Scientist: The target is a type II toxin-antitoxin system RelE/ParE family toxin from Campylobacterales.

Target sequence: MFDVQTLNEQVDNQIKELPVSLRAKFLSNMELLAEFGNKLGEPYVSAFGDGLFELRAKGKEGIARGFFTFQKDKIVIIFHCFIKKSQKTPRNELQKARKILSQIKGGK

Starting binder: MKFLSLKTLIEIAVDYLAFKARELMEPGVENRAEILRQIAEFLRVFRKFAEKPVERMEEEERRQ

Backbone model:
Amino acid sequence: MFDVQTLNEQVDNQIKELPVSLRAKFLSNMELLAEFGNKLGEPYVSAFGDGLFELRAKGKEGIARGFFTFQKDKIVIIFHCFIKKSQKTPRNELQKARKILSQIKGGK
Amino acid sequence: MKFLSLKTLIEIAVDYLAFKARELMEPGVENRAEILRQIAEFLRVFRKFAEKPVERMEEEERRQ
Repeated sequence: MFDVQTLNEQVDNQIKELPVSLRAKFLSNMELLAEFGNKLGEPYVSAFGDGLFELRAKGKEGIARGFFTFQKDKIVIIFHCFIKKSQKTPRNELQKARKILSQIKGGK
Repeated sequence: MKFLSLKTLIEIAVDYLAFKARELMEPGVENRAEILRQIAEFLRVFRKFAEKPVERMEEEERRQ
């Protein structure tokens, strides 16, 4: 069983800013990620390479997306969360996620 | 590194339960059993995240 964490209080706040029903579904999918870890795949998780993954929850308001990475000792860190109203993944969100991930791996 | 805080989990639970209570009270609601099942599933998930109390409580105390 994996231990799913958020990077900091700012990520907690990003999750709280999701619409209520979508927030609950995102939490439910976080539990699936805790249970299945790297075995959890589509439609819940997308891989972007270099240890970058995206947890998804779909609802009426759009798609909640949480970028995450795996750490030692079965730890999952969700470090960036946002809602997408369109099918297109914003390039700026992906670039931000890769920067944050490099900071996590650099131990900053 | 931080955990999803207990404060955040409680706030999520309060908001969700309030939302579902409003759905149960809607005129013409036809699926009360399904709404109740959704609430039960949410509480099951909430409990699993709340079962990490020691590290979360210690982290919360450090922020205080």

Colleague: All structures and binding outcomes here are computed, not measured.

Scientist: The first variant has Arg44Asn, Val45His and Lys52Thr in the binder's second helix. Their original contacts are unknown, since the starting binder has no reliable pose. Which binds more tightly, variant or parent sequence?

Colleague: The parent sequence, by prediction. The variant has no reliable pose either, so contacts offer no explanation.

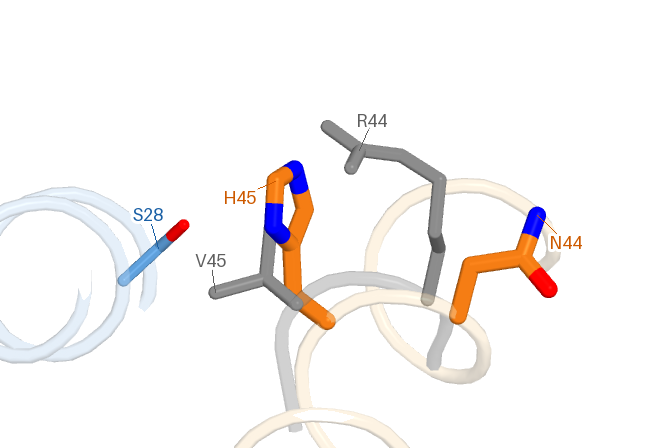
Val45His and Arg44Asn near target Ser28, with the old binder laid onto the new pose; old side chains are gray, new ones orange and target residues blue. The close-ups each come from a single predicted structure, whose polar contacts are dashed; the text follows the consensus of the predictions, so the two can differ.

Scientist: Do Ser5Arg in the opening loop, Thr8His in the first helix and Val45Thr make it a weaker binder?

Colleague: Yes, predicted binding is weaker. The placement stays uncertain, and the three effects can't be separated.

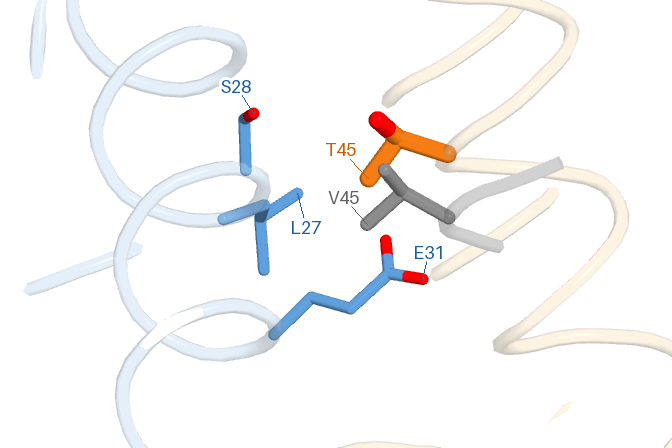
Val45Thr with target Leu27, Ser28 and Glu31.

Scientist: Predict the consequence of Leu9Arg and Asp15Tyr, both in the first helix, together with Arg44Asn.

Colleague: Probably weaker engagement, again without a trustworthy structure to explain it.

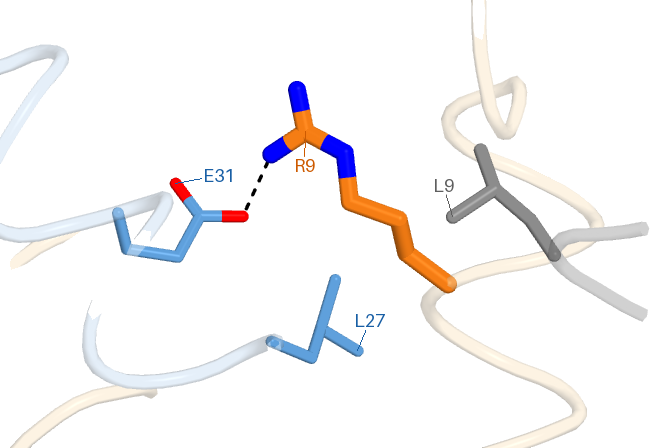
Leu9Arg with target Leu27 and Glu31.

Scientist: How does binding shift, if at all, with Lys2Arg in the opening loop?

Colleague: Predicted binding barely shifts, so the parent sequence stays. A credible pose does emerge: Arg2 forms a backbone hydrogen bond with target Thr6, rests against Asn8 and makes a salt bridge with Asp12.

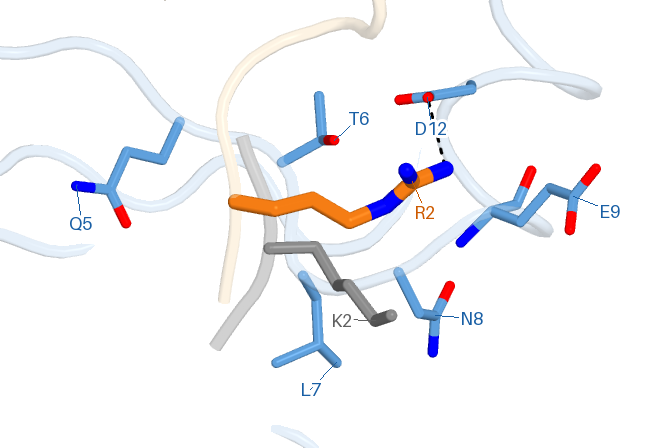
Lys2Arg with target Gln5 through Glu9 and Asp12.

Scientist: Characterise the outcome of Asp15Thr, which removes a negative charge from the first helix.

Colleague: Impaired binding is predicted. Neither version docks convincingly, so the cause is unclear.

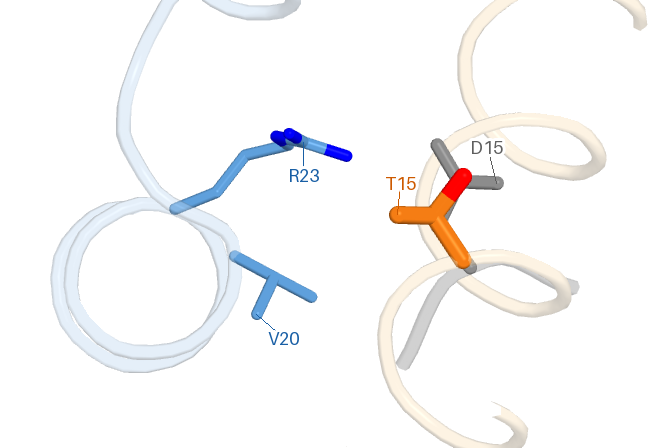
Asp15Thr with target Val20 and Arg23.

Scientist: Do Leu4Met in the opening loop and Phe49Met in the second helix leave binding better or worse?

Colleague: Better, in the model, and this becomes the parent sequence. It has a defined pose, with Met4 against target Asp12 and Ile15, and Met49 against Leu27, Met30 and Glu31. Flexible methionines may adapt well to these surfaces, though neither can be credited individually.

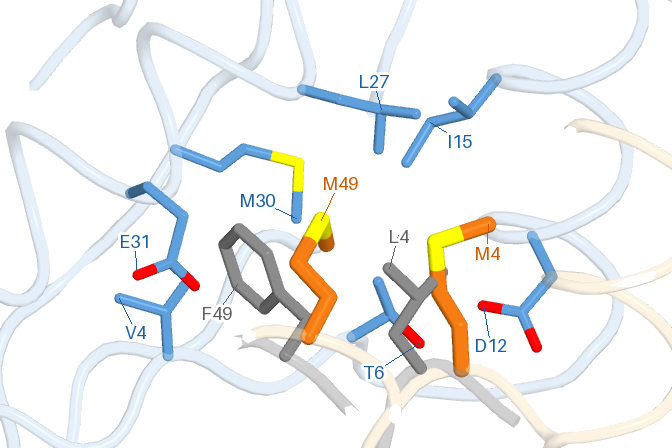
Leu4Met and Phe49Met with target Val4, Thr6, Asp12, Ile15, Leu27, Met30 and Glu31.

Scientist: In that parent sequence, Glu11 on the first helix forms a salt bridge with target Lys16. Which binds more tightly, the Glu11Asp variant or its parent?

Colleague: The parent is predicted to, and the variant's pose becomes uncertain. Aspartate keeps the charge but is one carbon shorter, perhaps too short to reach the lysine comfortably.

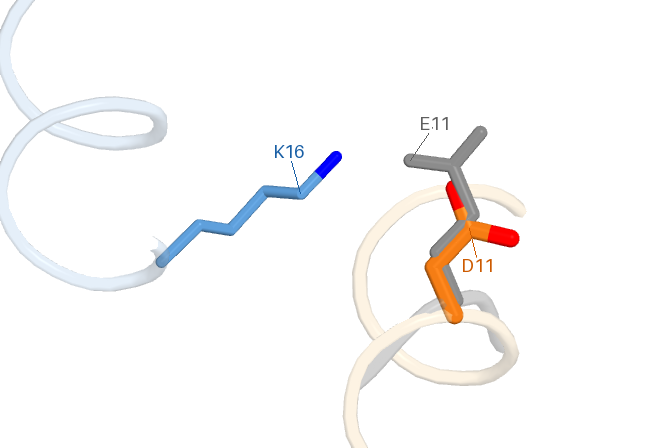
Glu11Asp with target Lys16.

Scientist: Does Glu11Gln, at the same salt bridge, weaken binding?

Colleague: Yes, by prediction. Gln11 hydrogen-bonds to target Lys16 but lacks the charge, and binder Lys2 loses a backbone hydrogen bond to target Thr6. Position 11 seems to need both length and negative charge.

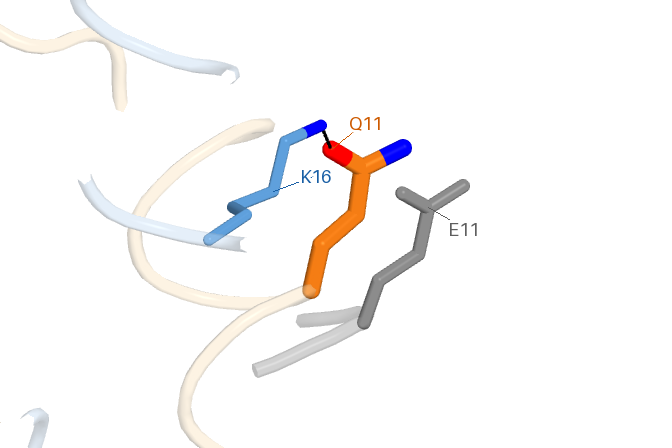
Glu11Gln with target Lys16.

Scientist: Binder Val45 sits against target Leu27, Ser28 and Glu31. What do you predict for Val45Thr alone?

Colleague: Probably weaker engagement. Thr45 retains only the Glu31 contact. It is similar in shape to valine, but a hydroxyl replaces a methyl, which likely suits the nonpolar leucine less well.

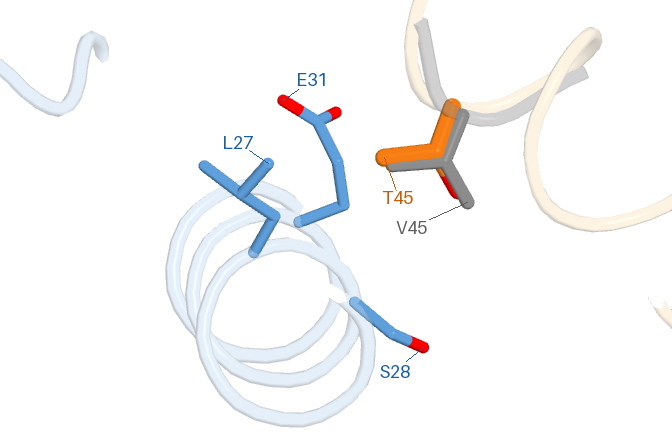
Val45Thr with target Leu27, Ser28 and Glu31.

Scientist: Binder Met1 touches target Leu7 and Ile77, while Thr8 touches target Lys16. How does binding respond to Met1Leu with Thr8His?

Colleague: It shifts sharply downward in the prediction, with no dependable pose. Branched leucine or bulkier histidine might fit poorly; either could be responsible.

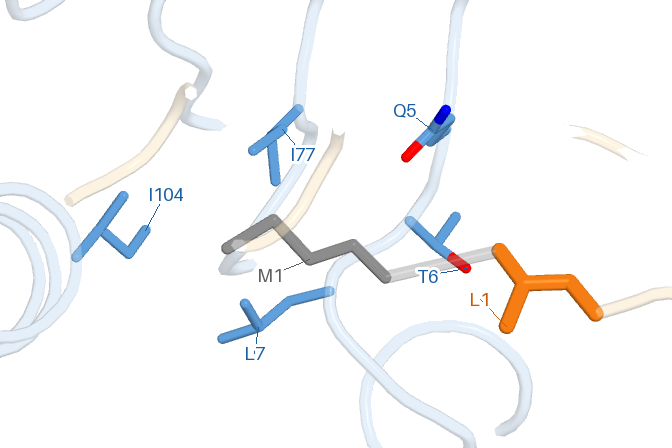
Met1Leu with target Gln5, Thr6, Leu7, Ile77 and Ile104, the variant laid onto the earlier design's pose.

Scientist: Back to Val45, against target Leu27, Ser28 and Glu31. How would you characterise Val45Tyr?

Colleague: Severely impaired binding is expected, and the pose is no longer reliable. A large aromatic ring probably overfills the space valine occupies.

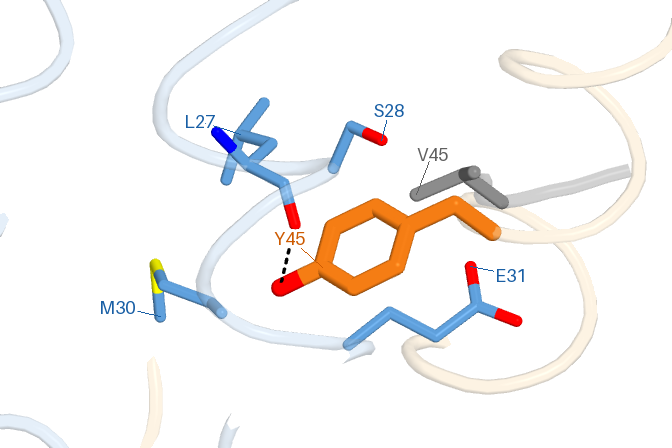
Val45Tyr with target Leu27, Ser28, Met30 and Glu31.

Scientist: Binder Lys2 makes backbone hydrogen bonds with target Thr6, and Lys52 grazes target Phe2 and Asp3. Is binding better or worse with Lys2His and Lys52Ser?

Colleague: Worse, as modelled, with uncertain placement. Giving up two positive side chains near acidic target residues could matter, but the mutations aren't separated.

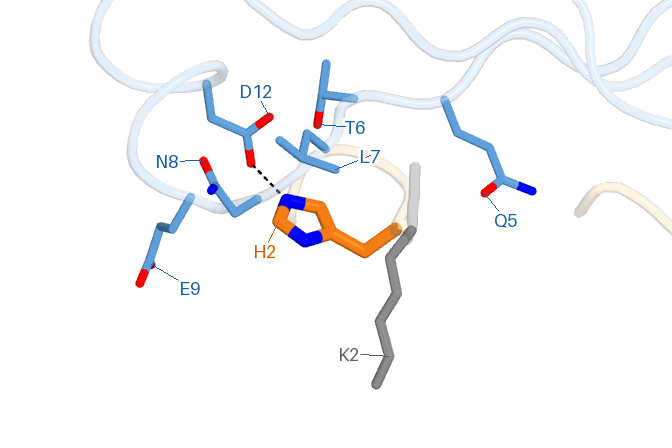
Lys2His with target Gln5 through Glu9 and Asp12.

Scientist: Binder Tyr16 lies on target Val20 and Ala24, whereas Arg56, in the second helix, has no lasting contact. Compare Tyr16Phe plus Arg56His with the parent sequence: which binds more tightly?

Colleague: The prediction favors the parent, and leaves the variant without a firm pose. Phenylalanine keeps the ring that does the packing, so the contacts don't explain this.

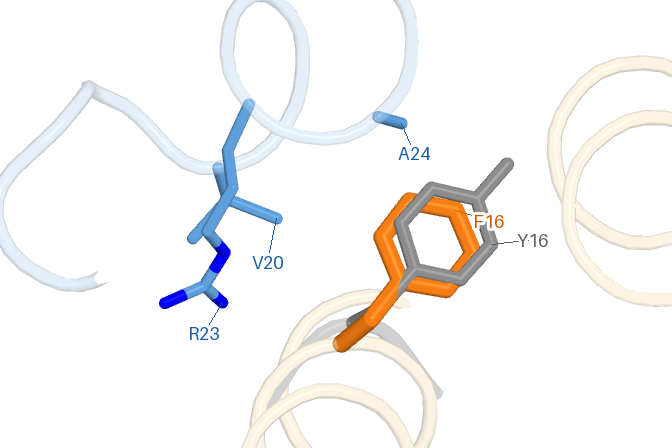
Tyr16Phe with target Val20, Arg23 and Ala24.

Scientist: Does Val45Gln, replacing the valine beside target Leu27, Ser28 and Glu31, make a weaker binder?

Colleague: Yes, far weaker by prediction, with no settled pose. Glutamine is both longer and polar. Alongside threonine and tyrosine, it suggests this spot prefers something small and nonpolar.

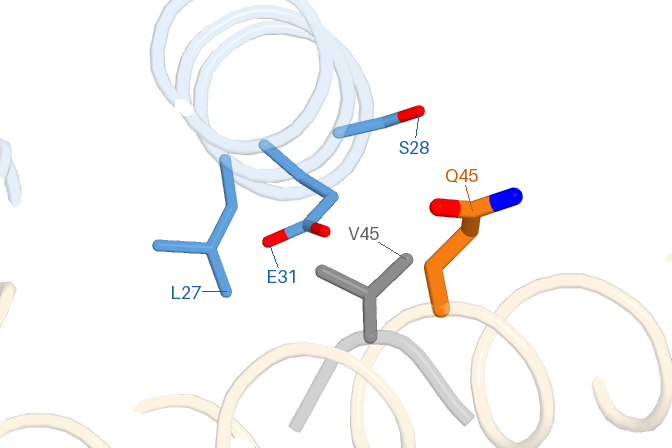
Val45Gln with target Leu27, Ser28 and Glu31.

Scientist: On the binder's second helix, Phe42 contacts target Ala24 and Lys48 contacts target Glu31. Predict the effect of Phe42Ile with Lys48Arg.

Colleague: Probably much weaker engagement, and the docking becomes doubtful. Isoleucine may not cover the small alanine as the ring does, though the bulkier arginine could also be responsible.

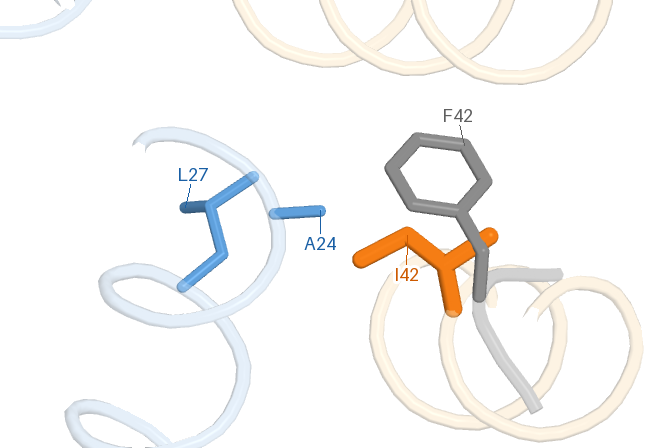
Phe42Ile with target Ala24 and Leu27.

Scientist: Binder Lys52 only brushes target Phe2 and Asp3. Can you tell me how binding shifts, if at all, with Lys52Tyr?

Colleague: Predicted binding drops steeply, and no clear pose remains. Such light contacts hardly explain a loss that large. The missing positive charge may contribute, or the ring may crowd the target.

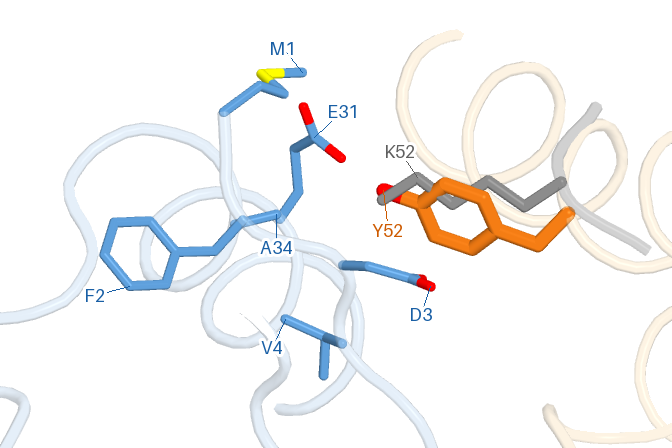
Lys52Tyr with target Met1 through Val4, Glu31 and Ala34.

Scientist: Characterise Lys2Tyr, Val45Thr and Arg56Asn together. They replace the residue bonded to target Thr6, the valine against target Leu27, Ser28 and Glu31, and an arginine with no persistent partner.

Colleague: The model gives impaired binding and an unresolved pose. Val45Thr is unfavorable by itself, so this says little about the other two.

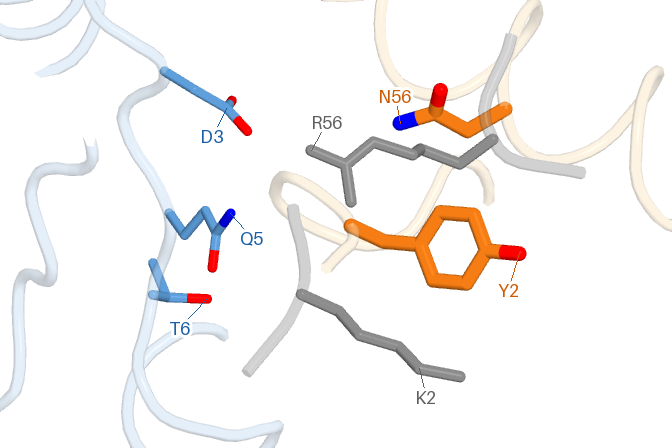
Lys2Tyr and Arg56Asn with target Asp3, Gln5 and Thr6.

Scientist: In the opening loop, Met1 touches target Leu7 and Ile77, Lys2 bonds to Thr6, and Phe3 lies against Asp3 and Gln5. Do Met1Pro, Lys2Arg and Phe3Gln leave binding better or worse?

Colleague: Far better, by prediction, making this the new parent sequence. Pro1 rests on target Ile77. Arg2 keeps the backbone pairing with Thr6 and another hydrogen bond to it, and gains packing against Asn8 and Glu9 and a salt bridge with Asp12. Gln3 hydrogen-bonds to target Asp3.

Arginine and glutamine plausibly complement this acidic edge, while proline may stiffen the loop. Lys2Arg alone is about neutral in the starting binder, so the credit belongs to the combination.

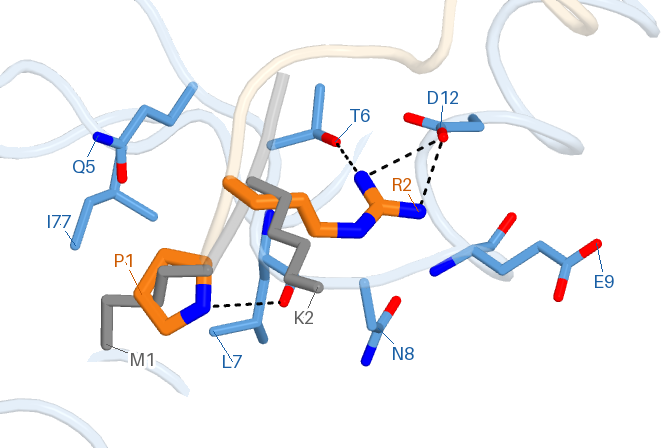
Lys2Arg and Met1Pro with target Gln5 through Glu9, Asp12 and Ile77.

Scientist: Binder Asp15 forms a salt bridge with target Arg23. Which binds more tightly, the Asp15Glu variant or the current parent sequence?

Colleague: The variant is predicted to, so the mutation is kept. Glu15 preserves the salt bridge and also packs against target Val20. The extra carbon likely supplies that contact without sacrificing the charge, which the earlier threonine and tyrosine lack.

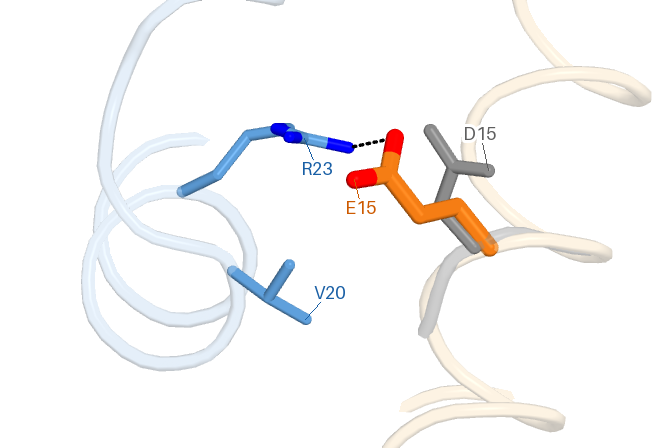
Asp15Glu with target Val20 and Arg23.

Scientist: Which design is best overall?

Colleague: That last variant, carrying Met1Pro, Lys2Arg, Phe3Gln, Leu4Met, Asp15Glu and Phe49Met. It is predicted to bind far better than the starting binder, with a well-defined interface.

Final binder: PRQMSLKTLIEIAVEYLAFKARELMEPGVENRAEILRQIAEFLRVFRKMAEKPVERMEEEERRQ

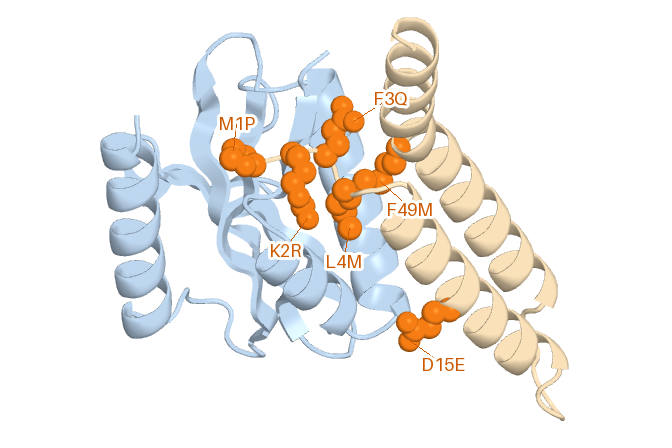
The final complex, with the target pale blue, the binder pale orange and side chains that differ from the start as orange spheres.

Scientist: So what does this target want from a binder?

Colleague: The predictions favor an opening loop that pairs its backbone with the target's strand at Thr6. Pro1 covers target Leu7 and Ile77, Gln3 offers a hydrogen bond to Asp3, and Arg2 and Met4 meet Asp12 through charge and packing, respectively.

On the binder's first helix, they favor long acidic side chains: glutamates at 11 and 15, for target Lys16 and Arg23. Ile12, Tyr16 and Phe19, with Phe42, Val45 and Met49 from the second helix, supply largely nonpolar packing around target Val20, Ala24 and Leu27, while Lys48 lies against Glu31.

They argue against shortening or neutralising Glu11, putting polar or bulky residues at 45, and tyrosine at 52. Replacements for Thr8, Tyr16, Phe42 and Lys48 appear only in unfavorable combinations, so those warnings are less certain.